Interviewer: The target is the nickel transport protein from Ferrimonas, possibly just one domain of it, and the binder is a nanobody. Here are the two chains, each numbered straight along its sequence.
Target: MITLKRFTVLASLALFSASALAHFPIMECWQSNDKVQCQAGWTDGGPAQNYPVTLYDYDDNQLAEQMTDAKSMVQFDKPDSDYYLLYDPSHETTIEVDGADVMLR
Starting binder: EVQLVESGGGLVQAGGSLRLSCAASGSISNILMIGWYRQAPGKQRVVVASIFSNGARLYSNSVKGRFTISRDNAKNTVYLQMNSLKPEDTAVYYCWLMKDPETDYWGQGTQVTVSS

A model of the two together, with the target as the first chain:
């Protein structure tokens, strides 16, 4: 009797670690009347309380700075000029929101 | 299922520029974020820049002011313009897409080498 050996194919599992992907700052902004409102957070759903969000014009002048509240929110008076917002809660990465992308809600 | 294909890597002198492209096989409009990671020799893979579906941009503070991320939704493509390149920017650059916090996709990577 001839015994056939089974070839076992070892599947190589290429494990790519993406652990750094689960905890990034995020922010969404919208316009309501003459205000700009932003909701800050993290990609893993955590709250983003008591972090500075800074409003700039296109000449890079700081127009305002507000701290996110207990609901992870901040509000600004909408400037008459073009503007952008910066949010850097981790000191490692910065979120940039251009006023041209802030939509009416 | 999304496939990501990078291009534009190469060898460049310090102070030079490169533009990376990443073509996605599907729409990038209904995702959390898409962008770039890099892995230098002997180091962990770290975020470089990404763009959210709502247009917000994220930059590592080590590249902010030198690199610019952009996208073309009609072509399902994201770009990384890299200016003022330094030897420490030498790495394999990976396109990366996060559909939601538990689901992501990776490209195969493109080598960027910055010589002094």
């Amino acid at each position: 009797m001839i015994t056939l050996k089974r070839f076992t194919v070892l599947a190589s599992l290429a494990l790519f670690s993406a652990s750094a992907l689960a905890h990034f700052p995020i922010m969404e902004c919208w316009q309501s009347n003459d205000k700009v409102q932003c909701q800050a957070g993290w990609t893993d759903g955590g709250p983003a309380q008591n972090y500075p969000v800074t409003l700039y014009d296109y000449d890079d002048n700081q127009l305002a700075e507000q701290m996110t509240d207990a609901k992870s929110m901040v509000q600004f008076d909408k400037p008459d000029s073009d503007y952008y917002l910066l949010y850097d809660p981790s000191h490692e990465t910065t979120i940039e929101v251009d006023g041209a992308d802030v939509m009416l809600r | 299922e999304v496939q990501l294909v990078e291009s534009g890597g190469g060898l460049v002198q310090a102070g030079g520029s490169l533009r990376l492209s990443c073509a996605a096989s599907g729409s990038i409009s209904n995702i959390l974020m898409i962008g770039w990671y890099r892995q230098a020799p002997g180091k962990q893979r770290v975020v470089v820049a990404s763009i959210f579906s709502n247009g917000a941009r994220l930059y590592s503070n080590s590249v902010k002011g030198r690199f610019t991320i952009s996208r073309d939704n009609a072509k399902n493509t994201v770009y990384l313009q890299m200016n003022s390149l330094k030897p420490e920017d030498t790495a394999v650059y990976y396109c990366w897409l996060m559909k939601d916090p538990e689901t992501d996709y990776w490209g195969q990577g493109t080598q960027v080498t910055v010589s002094s």
Where do they meet?

Designer: Everything I can say about binding here rests on computed interface scores, not laboratory measurements. In the starting model, the binder's CDR2 runs beside the target strand Thr93 to Asp98. Binder Arg57, Tyr59 and Asn61 make backbone-to-backbone hydrogen bonds with target Glu96, Thr94 and Glu92. The Asn61 side chain adds hydrogen bonds to Asp88, His91 and Thr94. Around target Phe24 sits a greasy cluster of binder residues: Met33, Tyr37, Val47, Leu58 and Trp96. Phe52 covers Ile26 and Ile95, Lys64 rests on Thr94, and Leu32 in CDR1 touches Thr43.

Interviewer: Round one changes CDR3. Does the M98W variant hold on to the target more tightly?

Designer: Seemingly not; its predicted grip stays similar, so the running best is still the starting design. Met98 only grazes target Leu21, while Trp98 packs against Thr43. The larger aromatic finds a new neighbor, but probably not one that adds much.

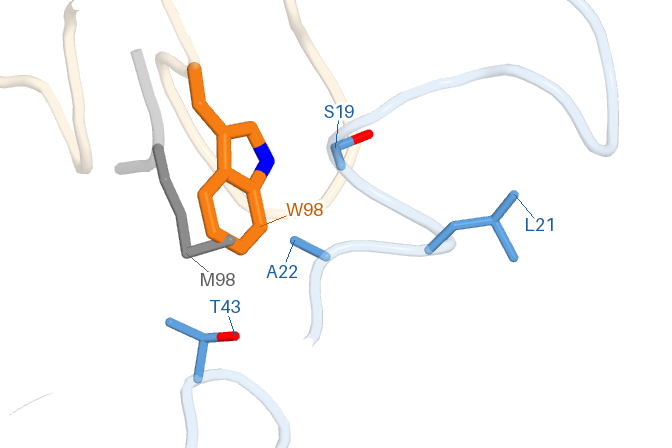
M98W in CDR3, with the old side chain gray, the new one orange, and target residues Ser19, Leu21, Ala22 and Thr43 blue. Throughout, dashed lines are the polar contacts of just the one model drawn; the text goes by what most predictions agree on, which may be fewer bonds.

Interviewer: Next is CDR2, near the target's helix. With G55S, is binding to the target tightened or loosened?

Designer: Tightened, by the model's reckoning, and G55S becomes the running best. Gly55 has no side chain and makes only slight contact with target Asp101. Ser55 packs against that residue. A small polar side chain plausibly suits an acidic neighbor better than bare glycine does.

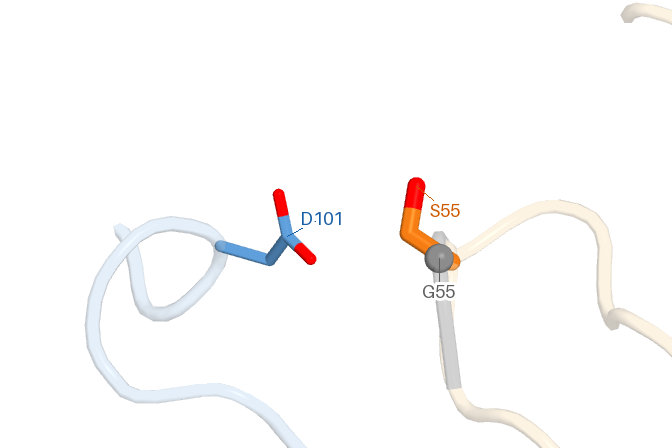
G55S in CDR2, beside target Asp101.

Interviewer: Two positions along is an arginine. Is binding impaired by R57S?

Designer: Yes, badly impaired, according to the prediction; the running best stays put. Arg57 pairs its backbone with target Glu96, and its positive side chain forms a salt bridge with Asp101. Serine carries no charge to offer that acid, which may be part of the trouble. The model finds no dependable placement for the variant, so its new contacts can't be read.

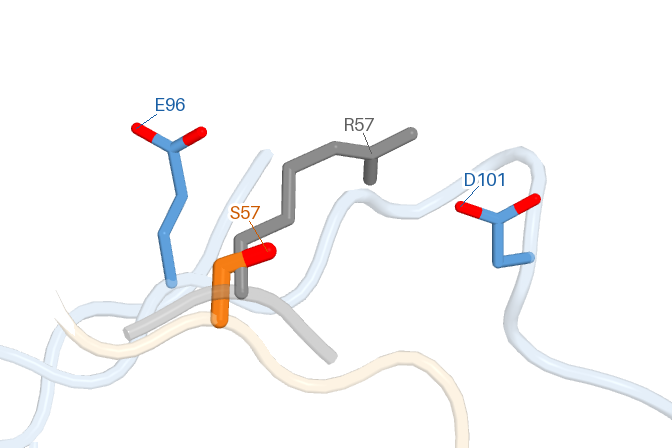
R57S, with the variant laid onto the earlier design's pose, near target Glu96 and Asp101.

Interviewer: Back to CDR3. Tell me whether E102Q affects how the binder binds the target.

Designer: It doesn't appear to, as far as the prediction goes, and the running best is unchanged. Glu102 has no lasting contact with the target, and neither does Gln102. Removing a negative charge probably matters little where nothing on the target is engaging it.

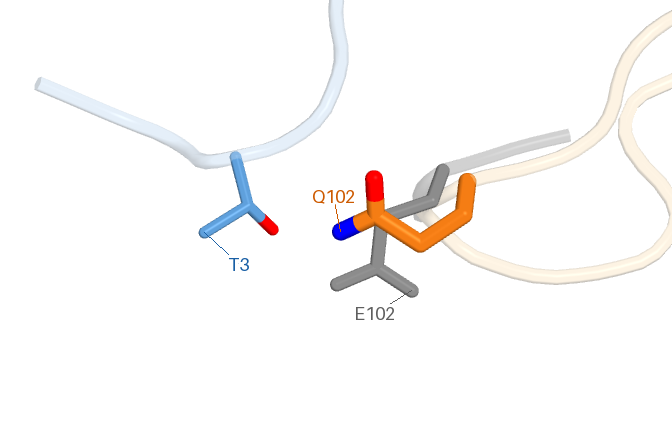
E102Q, with the old binder laid onto the new pose, and target Thr3 drawn.

Interviewer: Now three changes at once, one in CDR1 and two in CDR2. Does binding survive L32Y/N54V/Y59D intact?

Designer: No, it is predicted to weaken severely, and the running best is kept. Beforehand, Leu32 brushes target Thr43, Asn54 lightly meets Met27 and Glu28, and Tyr59 pairs its backbone with Thr94. Afterward the modelled complex is too uncertain to read. Asp59 puts a negative charge where an aromatic ring was, which is one suspect, but the round can't separate the three.

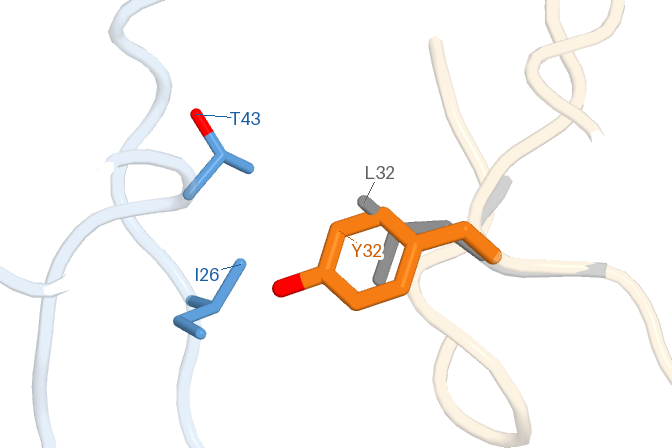
L32Y, with the variant laid onto the earlier design's pose, near target Ile26 and Thr43.

Interviewer: Position 59 comes up again, alone this time. Tag the Y59L variant with one of: better, worse, tie.

Designer: Tie, on the computed ranking, so the running best stands. Leu59 keeps the backbone hydrogen bond with target Thr94 that Tyr59 makes. Elsewhere, binder Met98 now packs on Phe24. Since the shared bond comes from the backbone, losing the ring and hydroxyl may cost little.

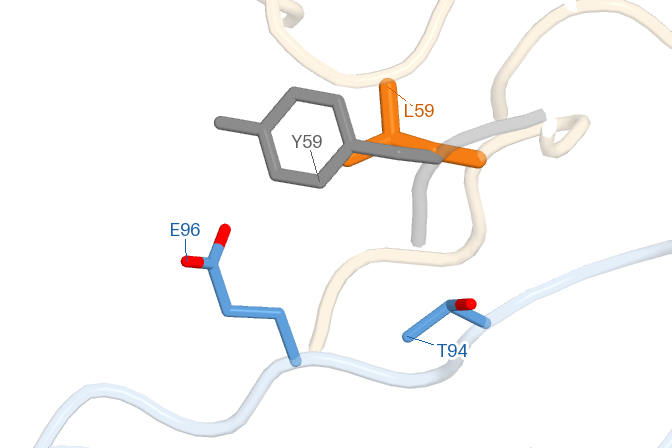
Y59L in CDR2, with target Thr94 and Glu96.

Interviewer: The next pair spans two loops, CDR2 and CDR3. Does the A56G/W96R variant hold on to the target more tightly?

Designer: Seemingly not; its predicted grip loosens drastically, and the running best carries on. Ala56 lies lightly against the target strands, and Trp96 packs on Phe24. In the new model the binder shifts. Gly56 gains a backbone hydrogen bond with Met27, but Arg96 has only a faint touch on Leu21. Met33 leaves Phe24, Phe52 trades Ile95 for Thr43, and Ser55 loses Asp101. Swapping a greasy ring for a charge beside Phe24 is a likely problem, though the glycine came along with it.

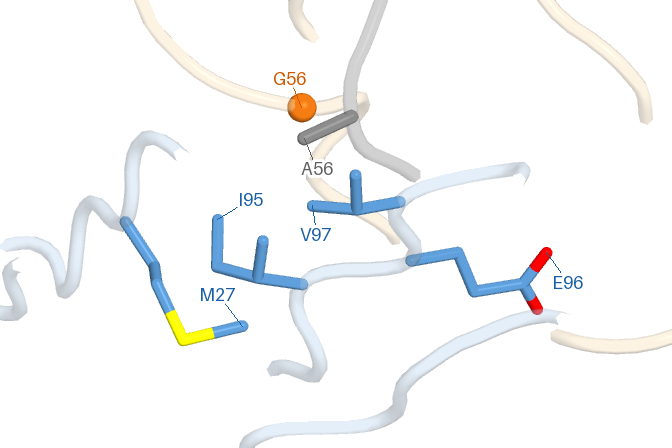
A56G, with target Met27, Ile95, Glu96 and Val97.

Interviewer: Then position 56 on its own. With A56T, is binding to the target tightened or loosened?

Designer: Loosened, by the look of the prediction, and the running best remains. What's odd is that the contacts look richer. Thr56 hydrogen-bonds to the backbone of target Met27 and packs on Ile95 and Val97, where Ala56 has only light touches. Asn61 also gains a bond to the backbone of Thr94. The listed contacts don't explain the loss, and they warn against judging a design by counting them.

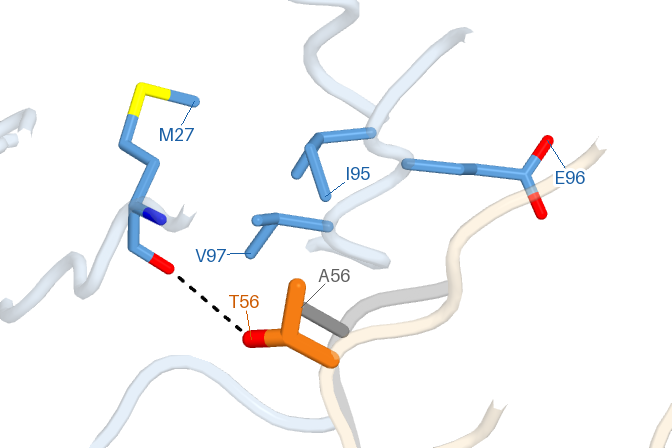
A56T, with target Met27, Ile95, Glu96 and Val97.

Interviewer: Another triple, with one change in CDR1 and two in CDR2. Is binding impaired by M33T/R57W/L58Y?

Designer: Yes, heavily impaired in the prediction; the running best is untouched. Met33 packs on target Phe24. Leu58 nestles among Phe24, Pro25, Thr93 and Ile95, and Arg57 holds Glu96 and Asp101. With all three replaced, no trustworthy arrangement emerges. Trp57 can't supply arginine's positive charge, but the blame can't be divided.

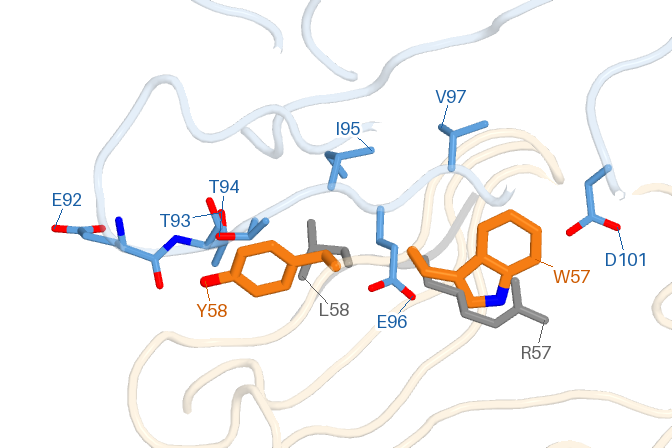
R57W and L58Y, with the variant laid onto the earlier design's pose, near target Glu92, Thr93, Thr94, Ile95, Glu96, Val97 and Asp101.

Interviewer: Three more, all in CDR2. Tell me whether F52W/N54Y/A56V affects how the binder binds the target.

Designer: It seems to: binding is predicted to weaken greatly, so the running best holds. Phe52 packs on target Ile26 and Ile95, while Asn54 and Ala56 make only light contacts nearby. Each replacement is bulkier, and crowding is a fair guess. The model gives no reliable pose to confirm it, and no way to single out one change.

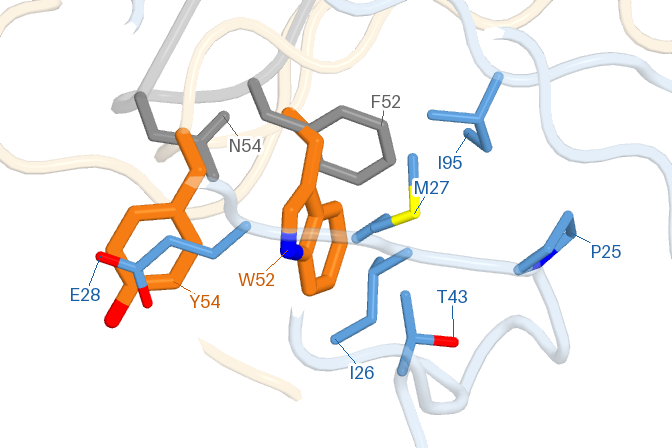
F52W and N54Y, with the variant laid onto the earlier design's pose, near target Pro25, Ile26, Met27, Glu28, Thr43 and Ile95.

Interviewer: Position 59 once more. Does binding survive Y59V intact?

Designer: Yes, intact, if the prediction is right, and the running best doesn't change. Val59 keeps the backbone bond to target Thr94, as Leu59 did. The Arg57 salt bridge with Asp101 disappears from this model, yet the ranking barely moves. That suggests the salt bridge alone isn't decisive.

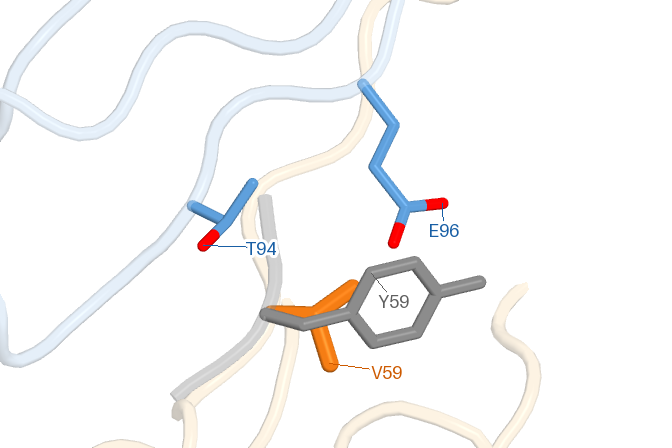
Y59V, with target Thr94 and Glu96.

Interviewer: Two CDR2 changes now arrive with one in CDR3. Tag the S55N/Y59F/P101D variant with one of: better, worse, tie.

Designer: Better, on the predicted ranking, and it takes over as the running best. Asn55 still packs on target Asp101 and adds a hydrogen bond to it. Phe59 keeps the backbone link to Thr94. Pro101 had light touches on Leu21 and Thr43, and Asp101 of the binder has no steady contact at all. Asn61 gains a bond to the backbone of Thr94, while the Arg57 salt bridge is again absent. The new bond at 55 is an appealing reason, but the gain belongs to the set.

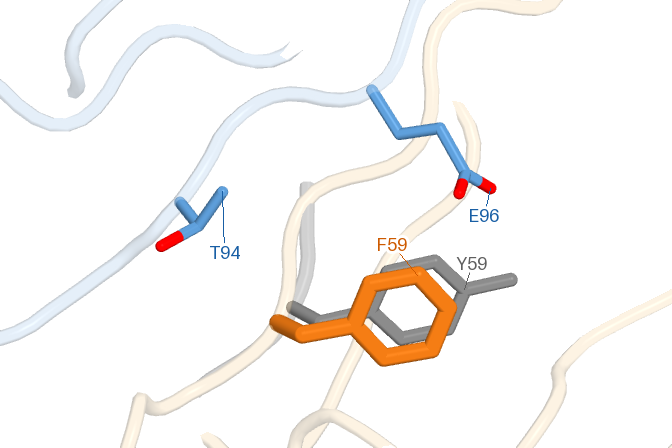
Y59F, with target Thr94 and Glu96.

Interviewer: Three tyrosines in CDR2 next. Does the F52Y/R57Y/L58Y variant hold on to the target more tightly?

Designer: Seemingly not; its grip is predicted to loosen dramatically, and the running best stays. Phe52 and Leu58 offer purely greasy surfaces to target Ile26, Ile95, Phe24 and Pro25. Tyrosine adds a polar hydroxyl to each, which may fit poorly, and Arg57's charge is lost too. Nothing in the model is firm enough to say which matters most.

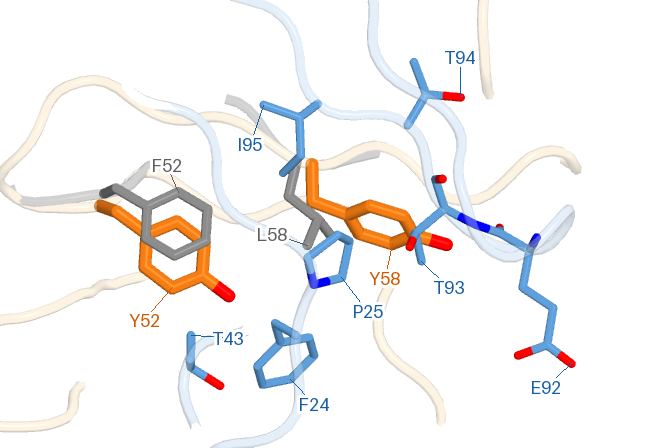
F52Y and L58Y, with the variant laid onto the earlier design's pose, near target Phe24, Pro25, Thr43, Glu92, Thr93, Thr94 and Ile95.

Interviewer: Position 59 now holds phenylalanine. With F59G/M98V, is binding to the target tightened or loosened?

Designer: Loosened, the prediction says, so the running best is retained. Gly59 still makes the backbone bond to target Thr94, and Val98 packs on Leu21, where Met98 had a glancing touch. But Asn61 loses its bond to the backbone of Thr94, and Lys64 no longer packs on that residue. Removing the whole side chain at 59 may unsettle these neighbors, though M98V could share the blame.

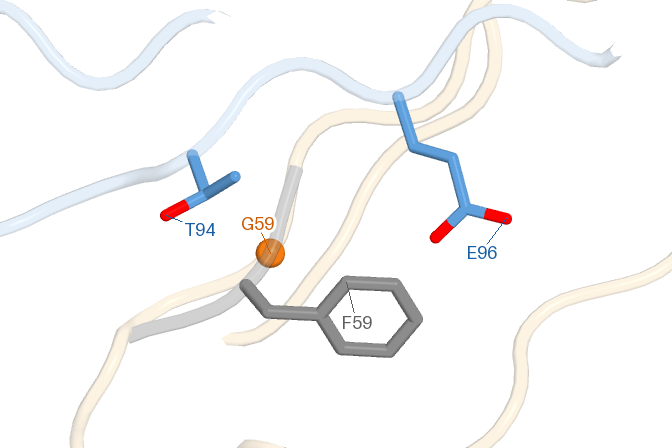
F59G, with target Thr94 and Glu96.

Interviewer: A CDR1 change comes with a return to serine at 55. Is binding impaired by I31Y/N55S?

Designer: Not at all; it's enhanced in the prediction, and this becomes the running best. Ser55 still packs on target Asp101 but gives up the hydrogen bond Asn55 had. Tyr31, like Ile31 before it, has no steady contact. The direct contacts therefore don't account for the gain, and the two changes can't be told apart.

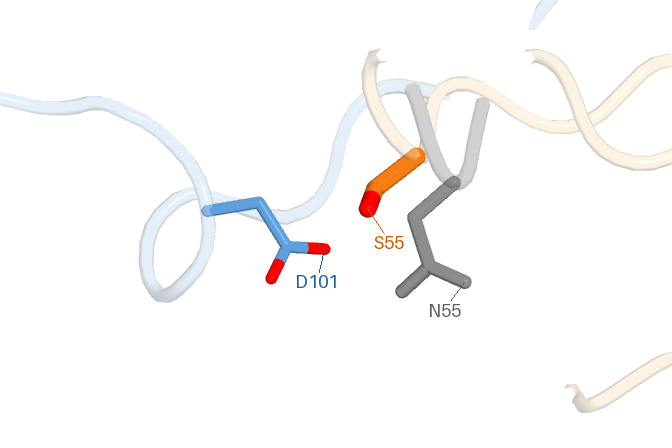
N55S, beside target Asp101.

Interviewer: And CDR1 again, facing Phe24. Tell me whether M33S affects how the binder binds the target.

Designer: It seems to: binding is predicted to weaken, and the running best stays as it was. Met33 packs on target Phe24, whereas Ser33 hardly reaches it. Phe52 and Met98 both pick up packing on Phe24, evidently without making up the difference. A small polar side chain is likely a poor substitute for a long greasy one here.

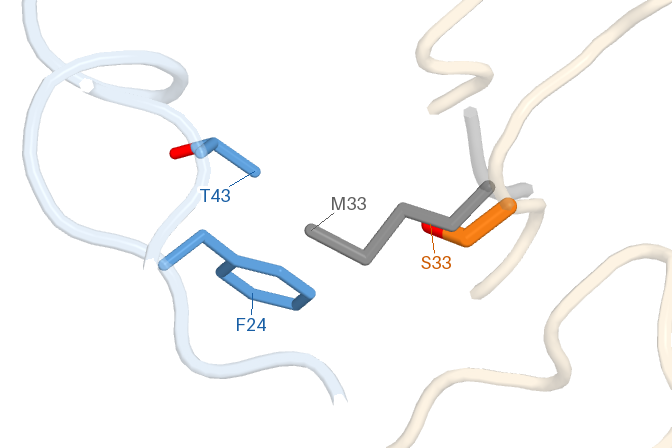
M33S, with target Phe24 and Thr43.

Interviewer: So which design finishes on top?

Designer: The I31Y/N55S design. Against the start it carries I31Y, G55S, Y59F and P101D, and it is predicted to be far better.
Final binder: EVQLVESGGGLVQAGGSLRLSCAASGSISNYLMIGWYRQAPGKQRVVVASIFSNSARLFSNSVKGRFTISRDNAKNTVYLQMNSLKPEDTAVYYCWLMKDDETDYWGQGTQVTVSS

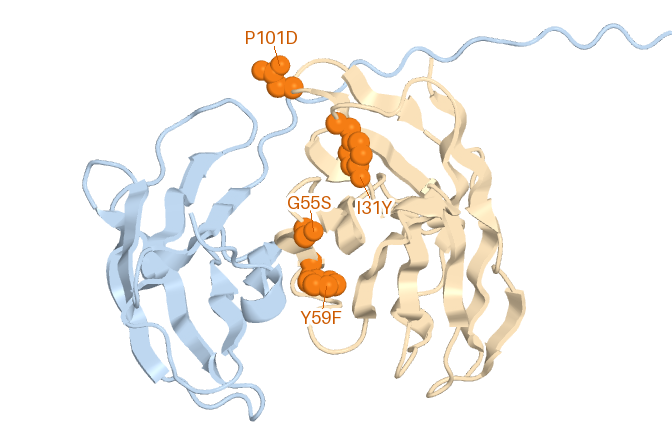
The whole modelled complex, with the target pale blue, the binder pale orange, and side chains that differ from the start as orange spheres.

Interviewer: What does this target want from a binder?

Designer: The predictions favor a greasy cluster over target Phe24. Methionine at 33 beats serine outright, and Leu58 and Trp96 belong to the same cluster, though their replacements were only tried in company. Phe52 covers Ile26 and Ile95, and both sets of changes that enlarged it or made it more polar did badly.

Along the target strand, backbone pairing by binder residues 57, 59 and 61 recurs. Asn61, never changed, also bonds through its side chain. Position 59 tolerates leucine or valine in place of tyrosine, and phenylalanine sits in the best design. Glycine and aspartate appeared only in losing combinations.

Near Asp101, keep Arg57: serine alone is severely damaging, even though losing the modelled salt bridge isn't always costly. At 55, a small polar side chain is favored, with serine clearly ahead of glycine; serine against asparagine is unsettled. Leave alanine at 56, since threonine does worse despite extra contacts.

Avoid polar or charged replacements in the greasy cluster, and be wary of changing several central CDR2 residues together. The gains that came with Tyr31 and the binder's own Asp101 remain unexplained by contacts, so treat those two as open questions.